# An antibody Fv against a RidA family protein

A glutamate sits beside a tryptophan on a helix of the target, a RidA family protein from Pseudomonadota, offering a binder a charged hydrogen-bond acceptor next to a broad aromatic surface. The binder here is an antibody Fv. All structures and outcomes below come from computational assessment of the predicted interface, not from experiment.

Target: MSIERLAGGARGRSRATIHDGRVYTVATAPDTNQNLAGQTAQTLAALDRNLADAGTDKSRILAATVYIVDIGEKDEMDAVWCEWIGPAKNWPQRACVCTGLAGDTLVEITLVAALPD

Starting Fv: VH: EVQLVESGGALVQPGRSLRLSCAASGFTDDGYISHWVRQAPGKGLEWVSGISILGYIKGYADSVKGRFTISRDNAKNSLYLQVNSLRAEDTALYYCVKQDLPFRRRGRLLPYEGYWGQGTLVTVSS VL: DIVMTQFPLSLPVTPGEPASISCRSSQSLLDSKGNTLLDWYLQKPGQSPQLLIYLVSNRASGVPDRFSGSGSGTDFTLKISRVEAEDVGVYYCMQSLEGLTFGQGTRLEIK

Co-folded model of the target and the binder:
């Protein structure tokens, strides 16, 4: 089975990869002049686009990892995430961890989703 | 400078409709729960409607349910209120409000900004 | 629905004297994270409401330290230690736990 790659704007990495019925993707906010809630909203919108371009959607997410620069702000990210992910039938396995991120990026989210059968 | 600018208020007859808009200028962030709050001449402040950060959850005061619709377009940093079937008691100055939330950074409470616009006047008169 | 009740509704004050405004909510304003979602606004004549105090006791940027807020549960107080002419206007308490609900307003006037 071949690996499909969706091109992104960054050198050395793909916006998404697809293999064996699974989509692997990641996003950050394109506009980092926003607070954590705003950057989270942009990140999730980018993930929506990446999932749609790969032929799936957020209802089929299996796992996600949320990276934030300040764990004390987790509730701000979670307010936006919980609104976005919706009902419990759509909830993925998720971790949220604190780490340094490049520049003014406050949040980065990586996820794995299933393609429709 | 950060500003909220409302528009769309007018003098109209009962039963008519208007679309109120709120544009954020100087805003680099629209991660706020947003509201419309109105004030009738000489009266206090009355909450009209609110909308969640992504726009999925909307609330309305009982006095406007079924007649008013709130919406937002985050790409345009804009908030809207469609006001239908207007009545004399809807006469008011309509404010756009961004709700601060008690978010913290490194354990420290972030300062509230208190963003309110200048208001747009809706007058409903025969 | 959360009802916010202010008292007094009219407050004439001599310049230089203290002022105190009370606000009572019909239920606790405590959120699940331990924050009490009670703010105070001043609307000066002809102006939009301006934030004075947030989360019971925190002064907004640019607000003089003669303004202070206190309270817990359902009972809250805004105090002005020495009233100045620029403090004239209508003061509102506001809850933000469920929608926004305002007190009736307290009109502060210089006598």
């Amino acid at each position: 089975m071949s690996i499909e790659r969706l091109a992104g704007g960054a050198r050395g990495r793909s916006r998404a990869t697809i293999h064996d019925g699974r989509v692997y993707t990641v996003a950050t906010a394109p506009d980092t002049n926003q607070n954590l809630a705003g950057q989270t909203a942009q990140t999730l919108a980018a993930l929506d686009r990446n999932l749609a371009d790969a032929g799936t959607d957020k209802s089929r997410i299996l796992a996600a990892t949320v990276y934030i620069v300040d764990i004390g702000e987790k509730d701000e990210m979670d307010a936006v995430w919980c609104e976005w992910i919706g009902p419990a039938k759509n909830w993925p396995q998720r971790a949220c961890v604190c780490t340094g991120l490049a520049g003014d990026t406050l949040v980065e989210i990586t996820l794995v989703a299933a393609l429709p059968d | 400078e950060v500003q909220l600018v409302e528009s769309g208020g007018a003098l109209v007859q009962p039963g008519r409709s208007l679309r109120l808009s709120c544009a954020a200028s100087g805003f680099t962030d629209d991660g706020y729960i947003s509201h419309w709050v109105r004030q009738a001449p000489g009266k206090g402040l009355e909450w009209v409607s609110g909308i969640s950060i992504l726009g999925y959850i909307k609330g309305y005061a009982d006095s406007v349910k079924g007649r008013f619709t709130i919406s937002r377009d985050n790409a345009k940093n804009s908030l809207y209120l469609q006001v239908n079937s207007l009545r004399a008691e809807d006469t008011a100055l309509y404010y756009c409000v961004k709700q601060d939330l008690p978010f913290r950074r490194r354990g420290r409470l972030l300062p509230y900004e208190g963003y309110w616009g200048q208001g747009t006047l809706v007058t409903v008169s025969s | 629905d959360i009802v916010m009740t202010q008292f007094p509704l009219s407050l004439p004050v001599t310049p230089g004297e203290p002022a105190s405004i009370s606000c009572r909510s019909s239920q606790s304003l405590l959120d699940s994270k331990g924050n009490t979602l009670l703010d105070w606004y001043l609307q000066k004549p002809g102006q939009s409401p301006q934030l004075l105090i947030y989360l019971v006791s925190n002064r907004a940027s640019g607000v003089p330290d003669r303004f202070s807020g206190s309270g817990s549960g359902t009972d809250f107080t805004l105090k002005i230690s020495r009233v100045e002419a620029e403090d004239v206007g209508v003061y509102y308490c506001m809850q933000s736990l469920e929608g926004l609900t305002f007190g009736q307003g307290t009109r502060l006037e210089i006598k």

Numbering runs sequentially along each chain. That glutamate is target Glu83, and in the starting model it accepts hydrogen bonds from the heavy-chain CDR-H2 loop. CDR-H1 lies near target Asn35, CDR-H3 meets an acidic patch running from target Asp70 to Glu76, and light-chain Lys33 rests against target Asp75. Each round is compared with the reference, the best design up to that point.

## CDR-H2 and the helical face

Round 1 combines heavy-chain Gly31Asp, Ile53Leu and Leu54Tyr, and predicted affinity decreases. In the reference, Gly31 grazes target Asn35, Ala37 and Gly38. Ile53 lies against target Val80, while Leu54 nestles among target Ala41, Val80, Glu83 and Trp84. The variant cannot be placed with confidence, so its contacts are unknown. Crowding is plausible, but no single substitution can be blamed.

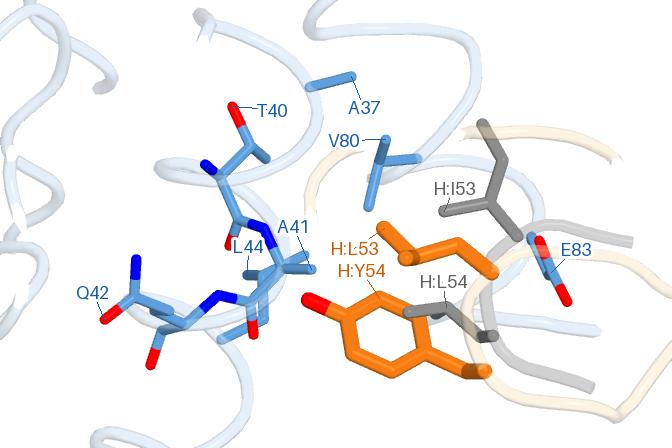
Heavy-chain Leu54Tyr and Ile53Leu, overlaid on the reference pose near target Ala41, Val80 and Glu83, with old side chains gray, new ones orange and target residues blue. Dashes in these pictures mark polar contacts in a single prediction; some don't hold up in repeat predictions, and the text doesn't count them.

In round 2, heavy-chain Ser52Asp is predicted to be damaging. The serine hydroxyl hydrogen-bonds to target Glu83, and the variant has no reliable pose. Aspartate normally cannot donate that bond, and it probably also repels the glutamate.

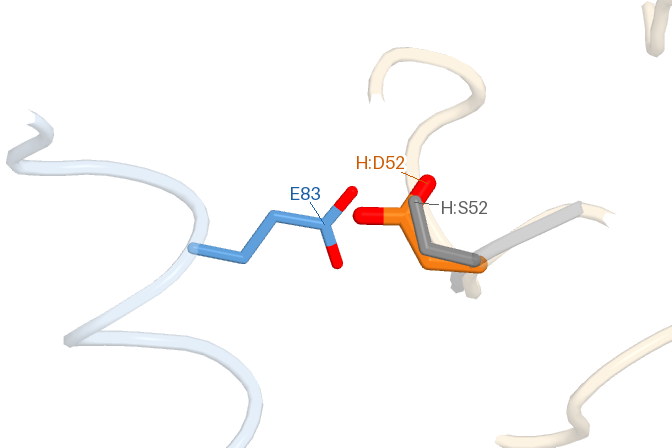
Heavy-chain Ser52Asp beside target Glu83, overlaid on the reference pose.

Heavy-chain Leu54Arg and Arg105Trp, paired in round 3, are expected to reduce affinity. The first puts a long, charged side chain where leucine meets a largely nonpolar surface. The second removes the charge behind a salt bridge to target Glu73. Either could matter, and the model settles on no convincing arrangement.

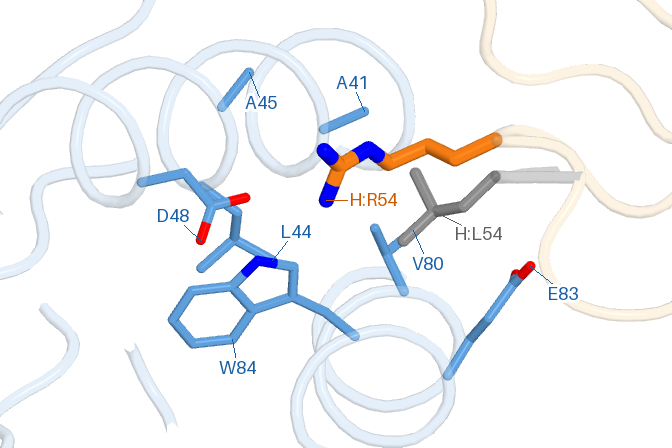
Heavy-chain Leu54Arg, overlaid on the reference pose near target Ala41, Val80, Glu83 and Trp84.

## CDR-H3 and the neighboring loops

Round 4 introduces heavy-chain Phe103Ser and Arg105Tyr, a pair predicted to be damaging. In the reference, the Phe103 ring lies against target Glu76, and Arg105 pairs with target Glu73. Serine offers far less packing surface, and tyrosine has no positive charge. The resulting pose is uncertain, and the two effects cannot be separated.

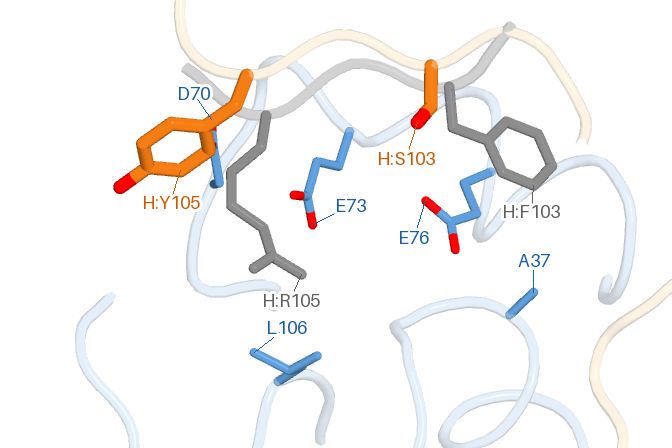
Heavy-chain Arg105Tyr and Phe103Ser, overlaid on the reference pose near target Asp70, Glu73 and Glu76.

With heavy-chain Ser52Gly, Phe103Tyr and Leu110Glu in round 5, predicted affinity decreases. Glycine removes the hydroxyl that bonds to target Glu83, while tyrosine adds one to the ring beside target Glu76. Leu110 only brushes Glu76, but a glutamate there could bring like charges together. No dependable pose emerges to distinguish these possibilities.

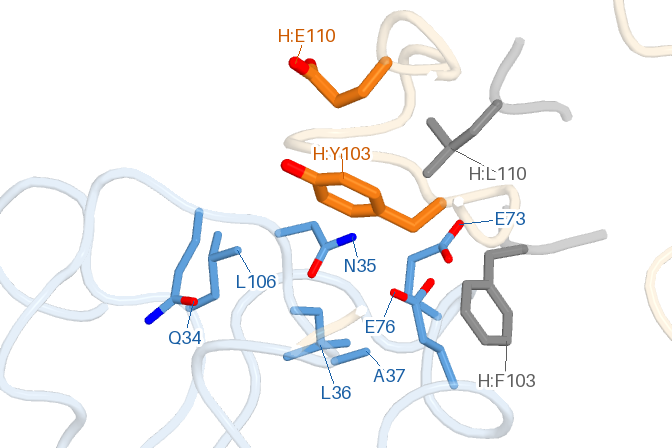
Heavy-chain Phe103Tyr and Leu110Glu, shown with target residues including Ala37, Glu73 and Glu76.

Round 6 tests heavy-chain Tyr32Phe in CDR-H1, which is expected to reduce affinity. Tyr32 has no lasting contact with the target, yet removing its hydroxyl leaves the binding geometry unresolved. The contacts do not explain this result.

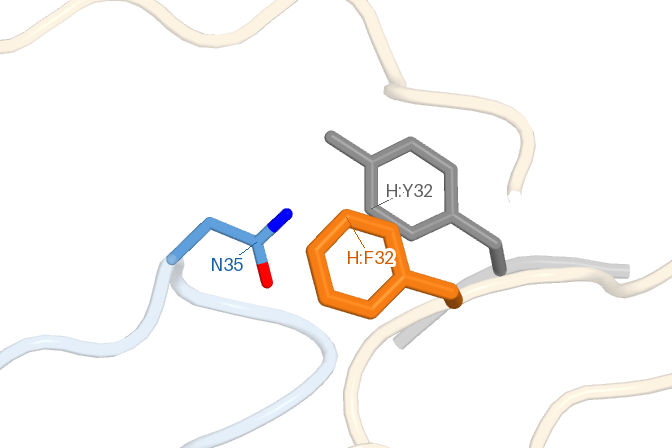
Heavy-chain Tyr32Phe, shown with target Asn35.

Heavy-chain Leu54Tyr, Arg105Asn and Arg106Lys make up round 7 and are predicted to be damaging. The reference uses Leu54 against target Val80 and Trp84, the Arg105 charge against target Glu73, and the Arg106 backbone to bond with target Asp70. Lysine could in principle keep a backbone bond, so the other two changes are likelier suspects, although there is no trustworthy pose to check.

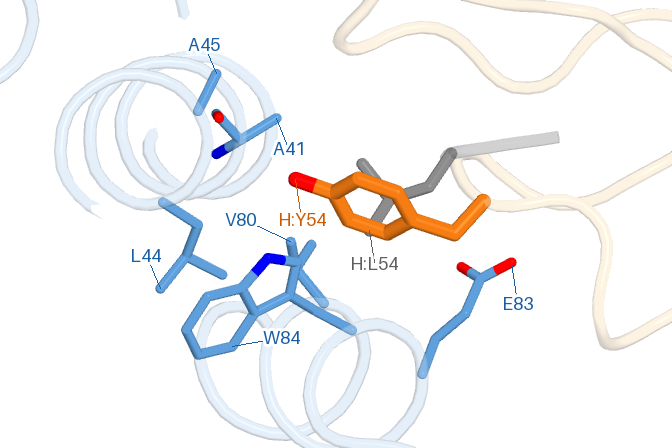
Heavy-chain Leu54Tyr among target Ala41, Leu44, Val80, Glu83 and Trp84.

Predicted affinity decreases in round 8, which combines heavy-chain Ile57Glu and Arg105Tyr. Ile57 sits at the fringe of target Glu83, where an added negative charge may be unwelcome, and position 105 gives up its salt bridge. The variant's placement is doubtful. As in round 4, the tyrosine has a companion, so its own effect is not isolated.

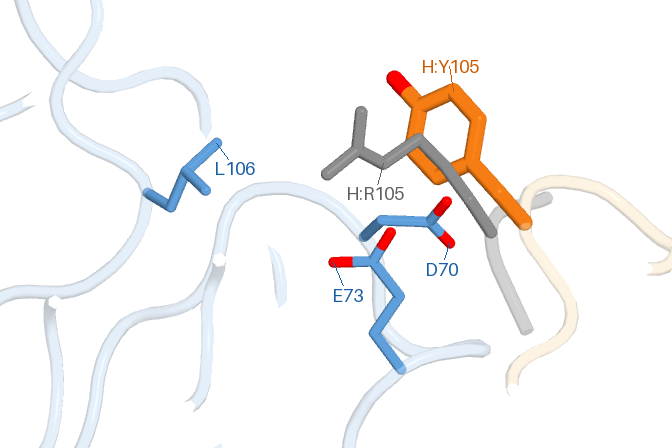
Heavy-chain Arg105Tyr, overlaid on the reference pose near target Asp70, Glu73 and Leu106.

Round 9 brings heavy-chain Ser52His and Arg105Ala, together expected to reduce affinity. Histidine puts a ring in place of the small hydroxyl serving target Glu83, and alanine is probably too short to reach target Glu73. The modelled complex is unreliable, and the starting design remains the reference.

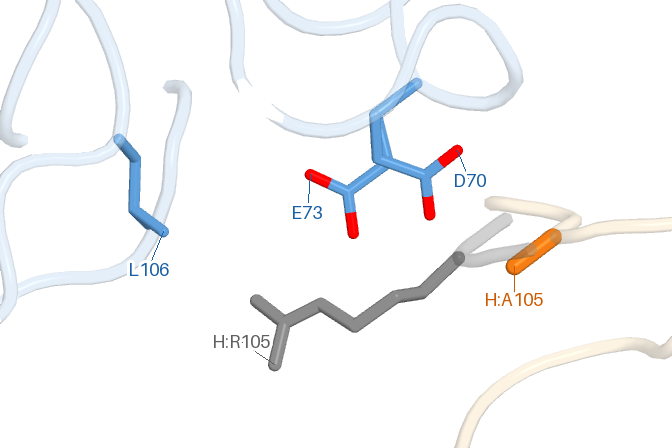
Heavy-chain Arg105Ala, overlaid on the reference pose near target Asp70, Glu73 and Leu106.

## CDR-H1 beside target Ala37

In round 10, heavy-chain Asp30Ser and Gly31Ala are predicted to be strongly advantageous. Asp30 only skims target Gln34, and its replacement lightly touches Gln34 and Gly38. Position 31 goes from glancing contacts to packing against target Ala37. Across the interface, heavy-chain Arg105 also comes to rest on target Gly72.

A methyl group may fill a shallow gap and steady the loop, while serine removes a negative charge facing an acidic site. The credit belongs to the pair, and both carry forward into the new reference.

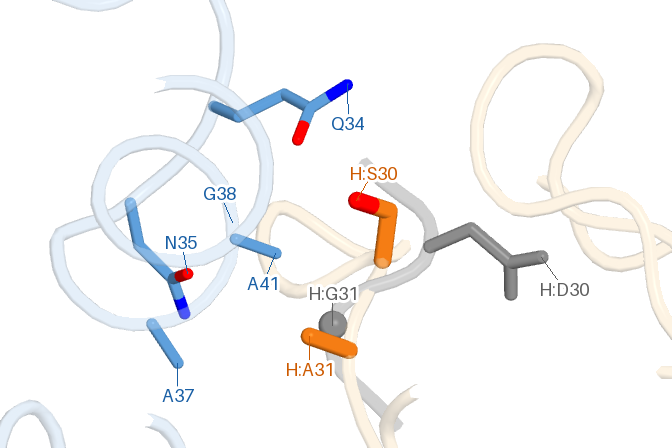
Heavy-chain Gly31Ala and Asp30Ser near target Gln34, Asn35, Ala37 and Gly38.

Round 11 makes heavy-chain Ser30Asp and Ala31Ser, and predicted affinity decreases sharply. The acid returns beside target Gln34, and a polar hydroxyl is added where alanine meets target Ala37. No credible pose remains. This fits a preference for an uncharged residue at 30 and a small nonpolar one at 31, without showing which matters more.

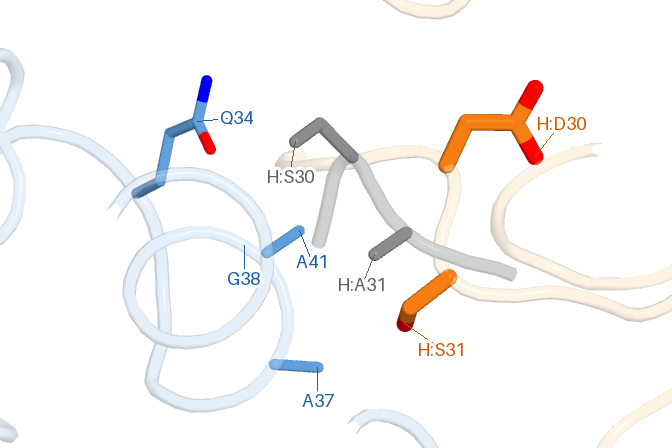
Heavy-chain Ala31Ser and Ser30Asp near target Gln34, Ala37, Gly38 and Ala41.

## The nonpolar surface and the acidic patch

Heavy-chain Leu54Phe, alone in round 12, is expected to reduce affinity greatly. The ring keeps leucine's contacts with target Ala41, Val80, Glu83 and Trp84, and even reaches target Leu44. However, heavy-chain Gly55 loses its backbone hydrogen bond to Glu83, and heavy-chain Phe103 loses contact with target Asp75.

The larger side chain probably nudges the Fv out of position, so extra packing in one place costs contacts elsewhere. Bulk could likewise have hampered the earlier tyrosine and arginine variants at position 54.

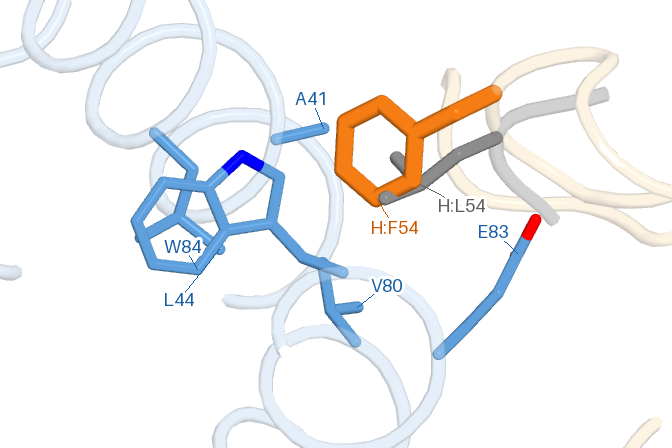
Heavy-chain Leu54Phe among target Ala41, Leu44, Val80, Glu83 and Trp84.

Round 13 tests heavy-chain Arg105Tyr by itself, and predicted affinity increases. In the current reference, arginine lies against target Gly72 and Glu73 and forms salt bridges with Glu73 and Glu76. Tyrosine gives up those bridges but keeps the packing, extends it to target Asp70, and hydrogen-bonds to that aspartate.

Exposed salt bridges compete with water, so a well-seated ring with a hydrogen-bond donor may be worth more here. The losses in rounds 4 and 8 could reflect the companion substitutions or the earlier CDR-H1 sequence. Tyr105 joins the reference.

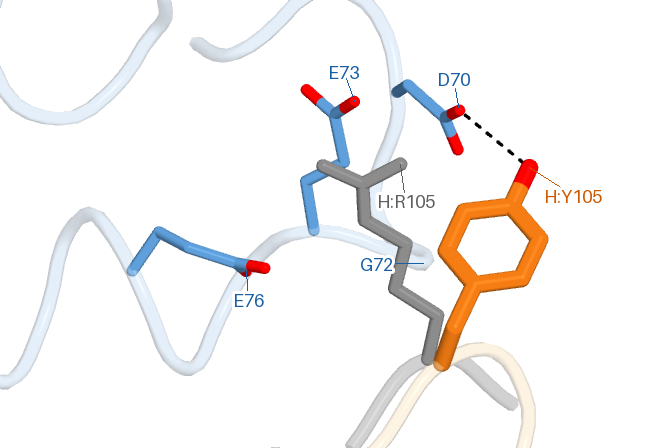
Heavy-chain Arg105Tyr beside target Asp70, Gly72, Glu73 and Glu76.

Heavy-chain Thr28Lys, Asp29Arg and Tyr56Phe follow in round 14 and are expected to enhance affinity. By this stage, Thr28 makes only slight contact with target Asn35, as does Asp29 with Asn35 and Gly38. Lys28 now bonds to Asn35 through its backbone, and Arg29 lies against target Glu76. Phe56 preserves tyrosine's backbone bond to target Glu83 and its packing against Glu83 and Trp84, suggesting that the hydroxyl is dispensable. Heavy-chain Leu54, meanwhile, slips away from target Ala41.

A more positive CDR-H1 may complement the acidic surface, although neither new basic residue forms a salt bridge. All three substitutions are kept, with their individual contributions unknown.

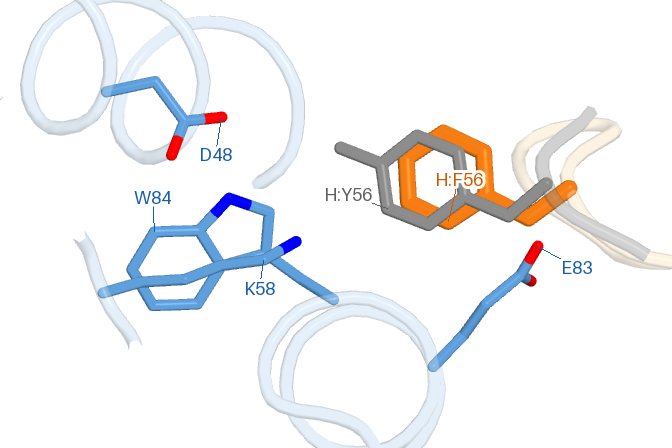
Heavy-chain Tyr56Phe near target Asp48, Lys58, Glu83 and Trp84.

## The turn around target Glu83

In round 15, heavy-chain Gly55Tyr is predicted to be highly damaging. Glycine's backbone hydrogen-bonds to target Glu83, whereas tyrosine makes only a passing contact. Heavy-chain Tyr32 gains a bond to Glu83 and packs against target Ala79 and Val80. However, heavy-chain Lys28 and Ser30 lose their bonds to target Asn35, and heavy-chain Ile53 leaves Ala79.

Glycine can adopt backbone angles that other residues resist. Replacing it probably reshapes the turn and shifts the whole interface.

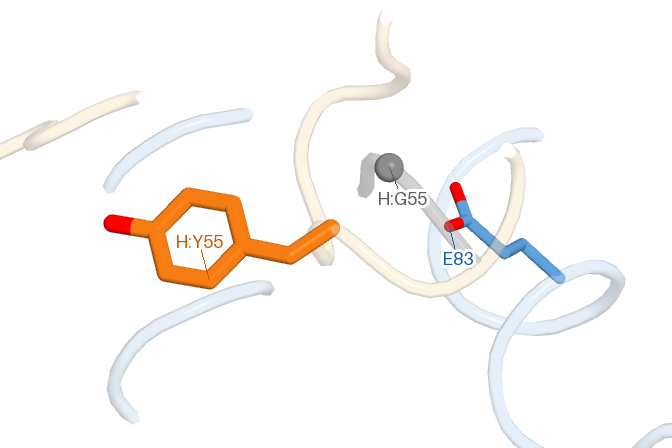
Heavy-chain Gly55Tyr beside target Glu83.

Round 16 introduces heavy-chain Ser52Asn, and predicted affinity decreases steeply. Serine's bond to target Glu83 gives way to a complex that cannot be modelled with confidence. Asparagine can also donate hydrogen bonds, so size and geometry seem to matter as well as chemistry. Aspartate, glycine and histidine here also belonged to weaker-ranked designs, the latter two alongside other changes.

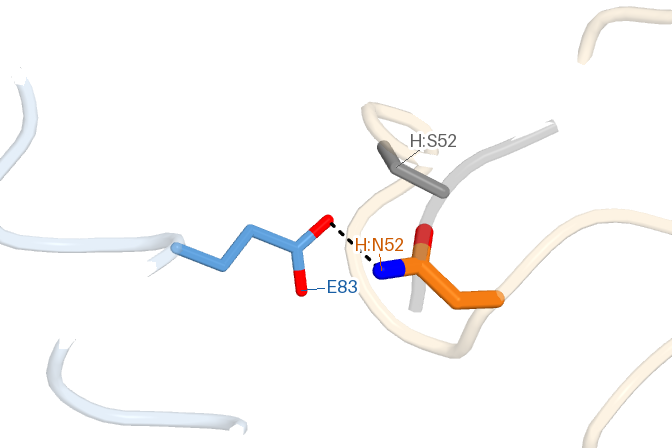
Heavy-chain Ser52Asn beside target Glu83.

## The complete interface

The best design is the reference from round 14, carrying heavy-chain Thr28Lys, Asp29Arg, Asp30Ser, Gly31Ala, Tyr56Phe and Arg105Tyr. Its interface is confidently modelled, and its predicted affinity is far above that of the starting Fv.

Final Fv: VH: EVQLVESGGALVQPGRSLRLSCAASGFKRSAYISHWVRQAPGKGLEWVSGISILGFIKGYADSVKGRFTISRDNAKNSLYLQVNSLRAEDTALYYCVKQDLPFRYRGRLLPYEGYWGQGTLVTVSS VL: DIVMTQFPLSLPVTPGEPASISCRSSQSLLDSKGNTLLDWYLQKPGQSPQLLIYLVSNRASGVPDRFSGSGSGTDFTLKISRVEAEDVGVYYCMQSLEGLTFGQGTRLEIK

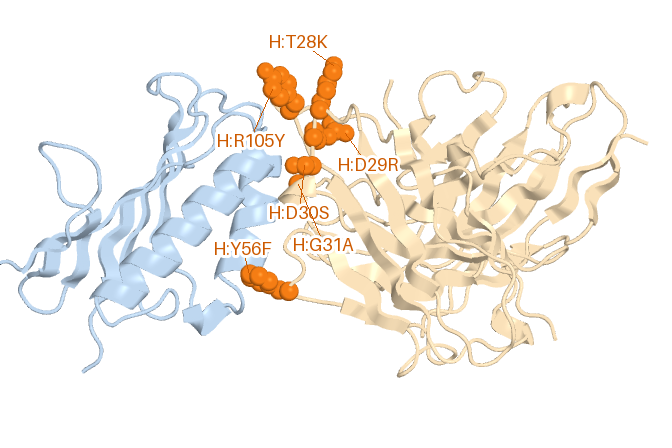
The final complex, with the target pale blue, the binder pale orange and side chains that differ from the start shown as orange spheres.

The predictions favor a binder that cradles target Glu83 with the heavy-chain Ser52 hydroxyl and the backbone of positions 53 to 56. That arrangement appears to need serine at 52 and glycine at 55. Around it, heavy-chain Ile53 meets target Ala79, a medium-sized Leu54 fits against target Val80 and Trp84, and an aromatic ring at 56 covers Trp84.

At the acidic patch, the models favor rings and hydrogen bonds as well as charge. Heavy-chain Phe103 lies across target Asp75, Glu76 and Ala79, and the Arg104 backbone bonds to Asp75. Heavy-chain Tyr105 spans target Asp70, Gly72 and Glu73, while Arg106 forms a salt bridge with Asp70.

In CDR-H1, the favored combination is basic residues at 28 and 29, serine at 30 and alanine at 31, with Lys28 and Ser30 bonding to target Asn35 and Tyr32 retained. The predictions argue against enlarging heavy-chain positions 52, 54 or 55, and against adding acidic side chains that face this already acidic site.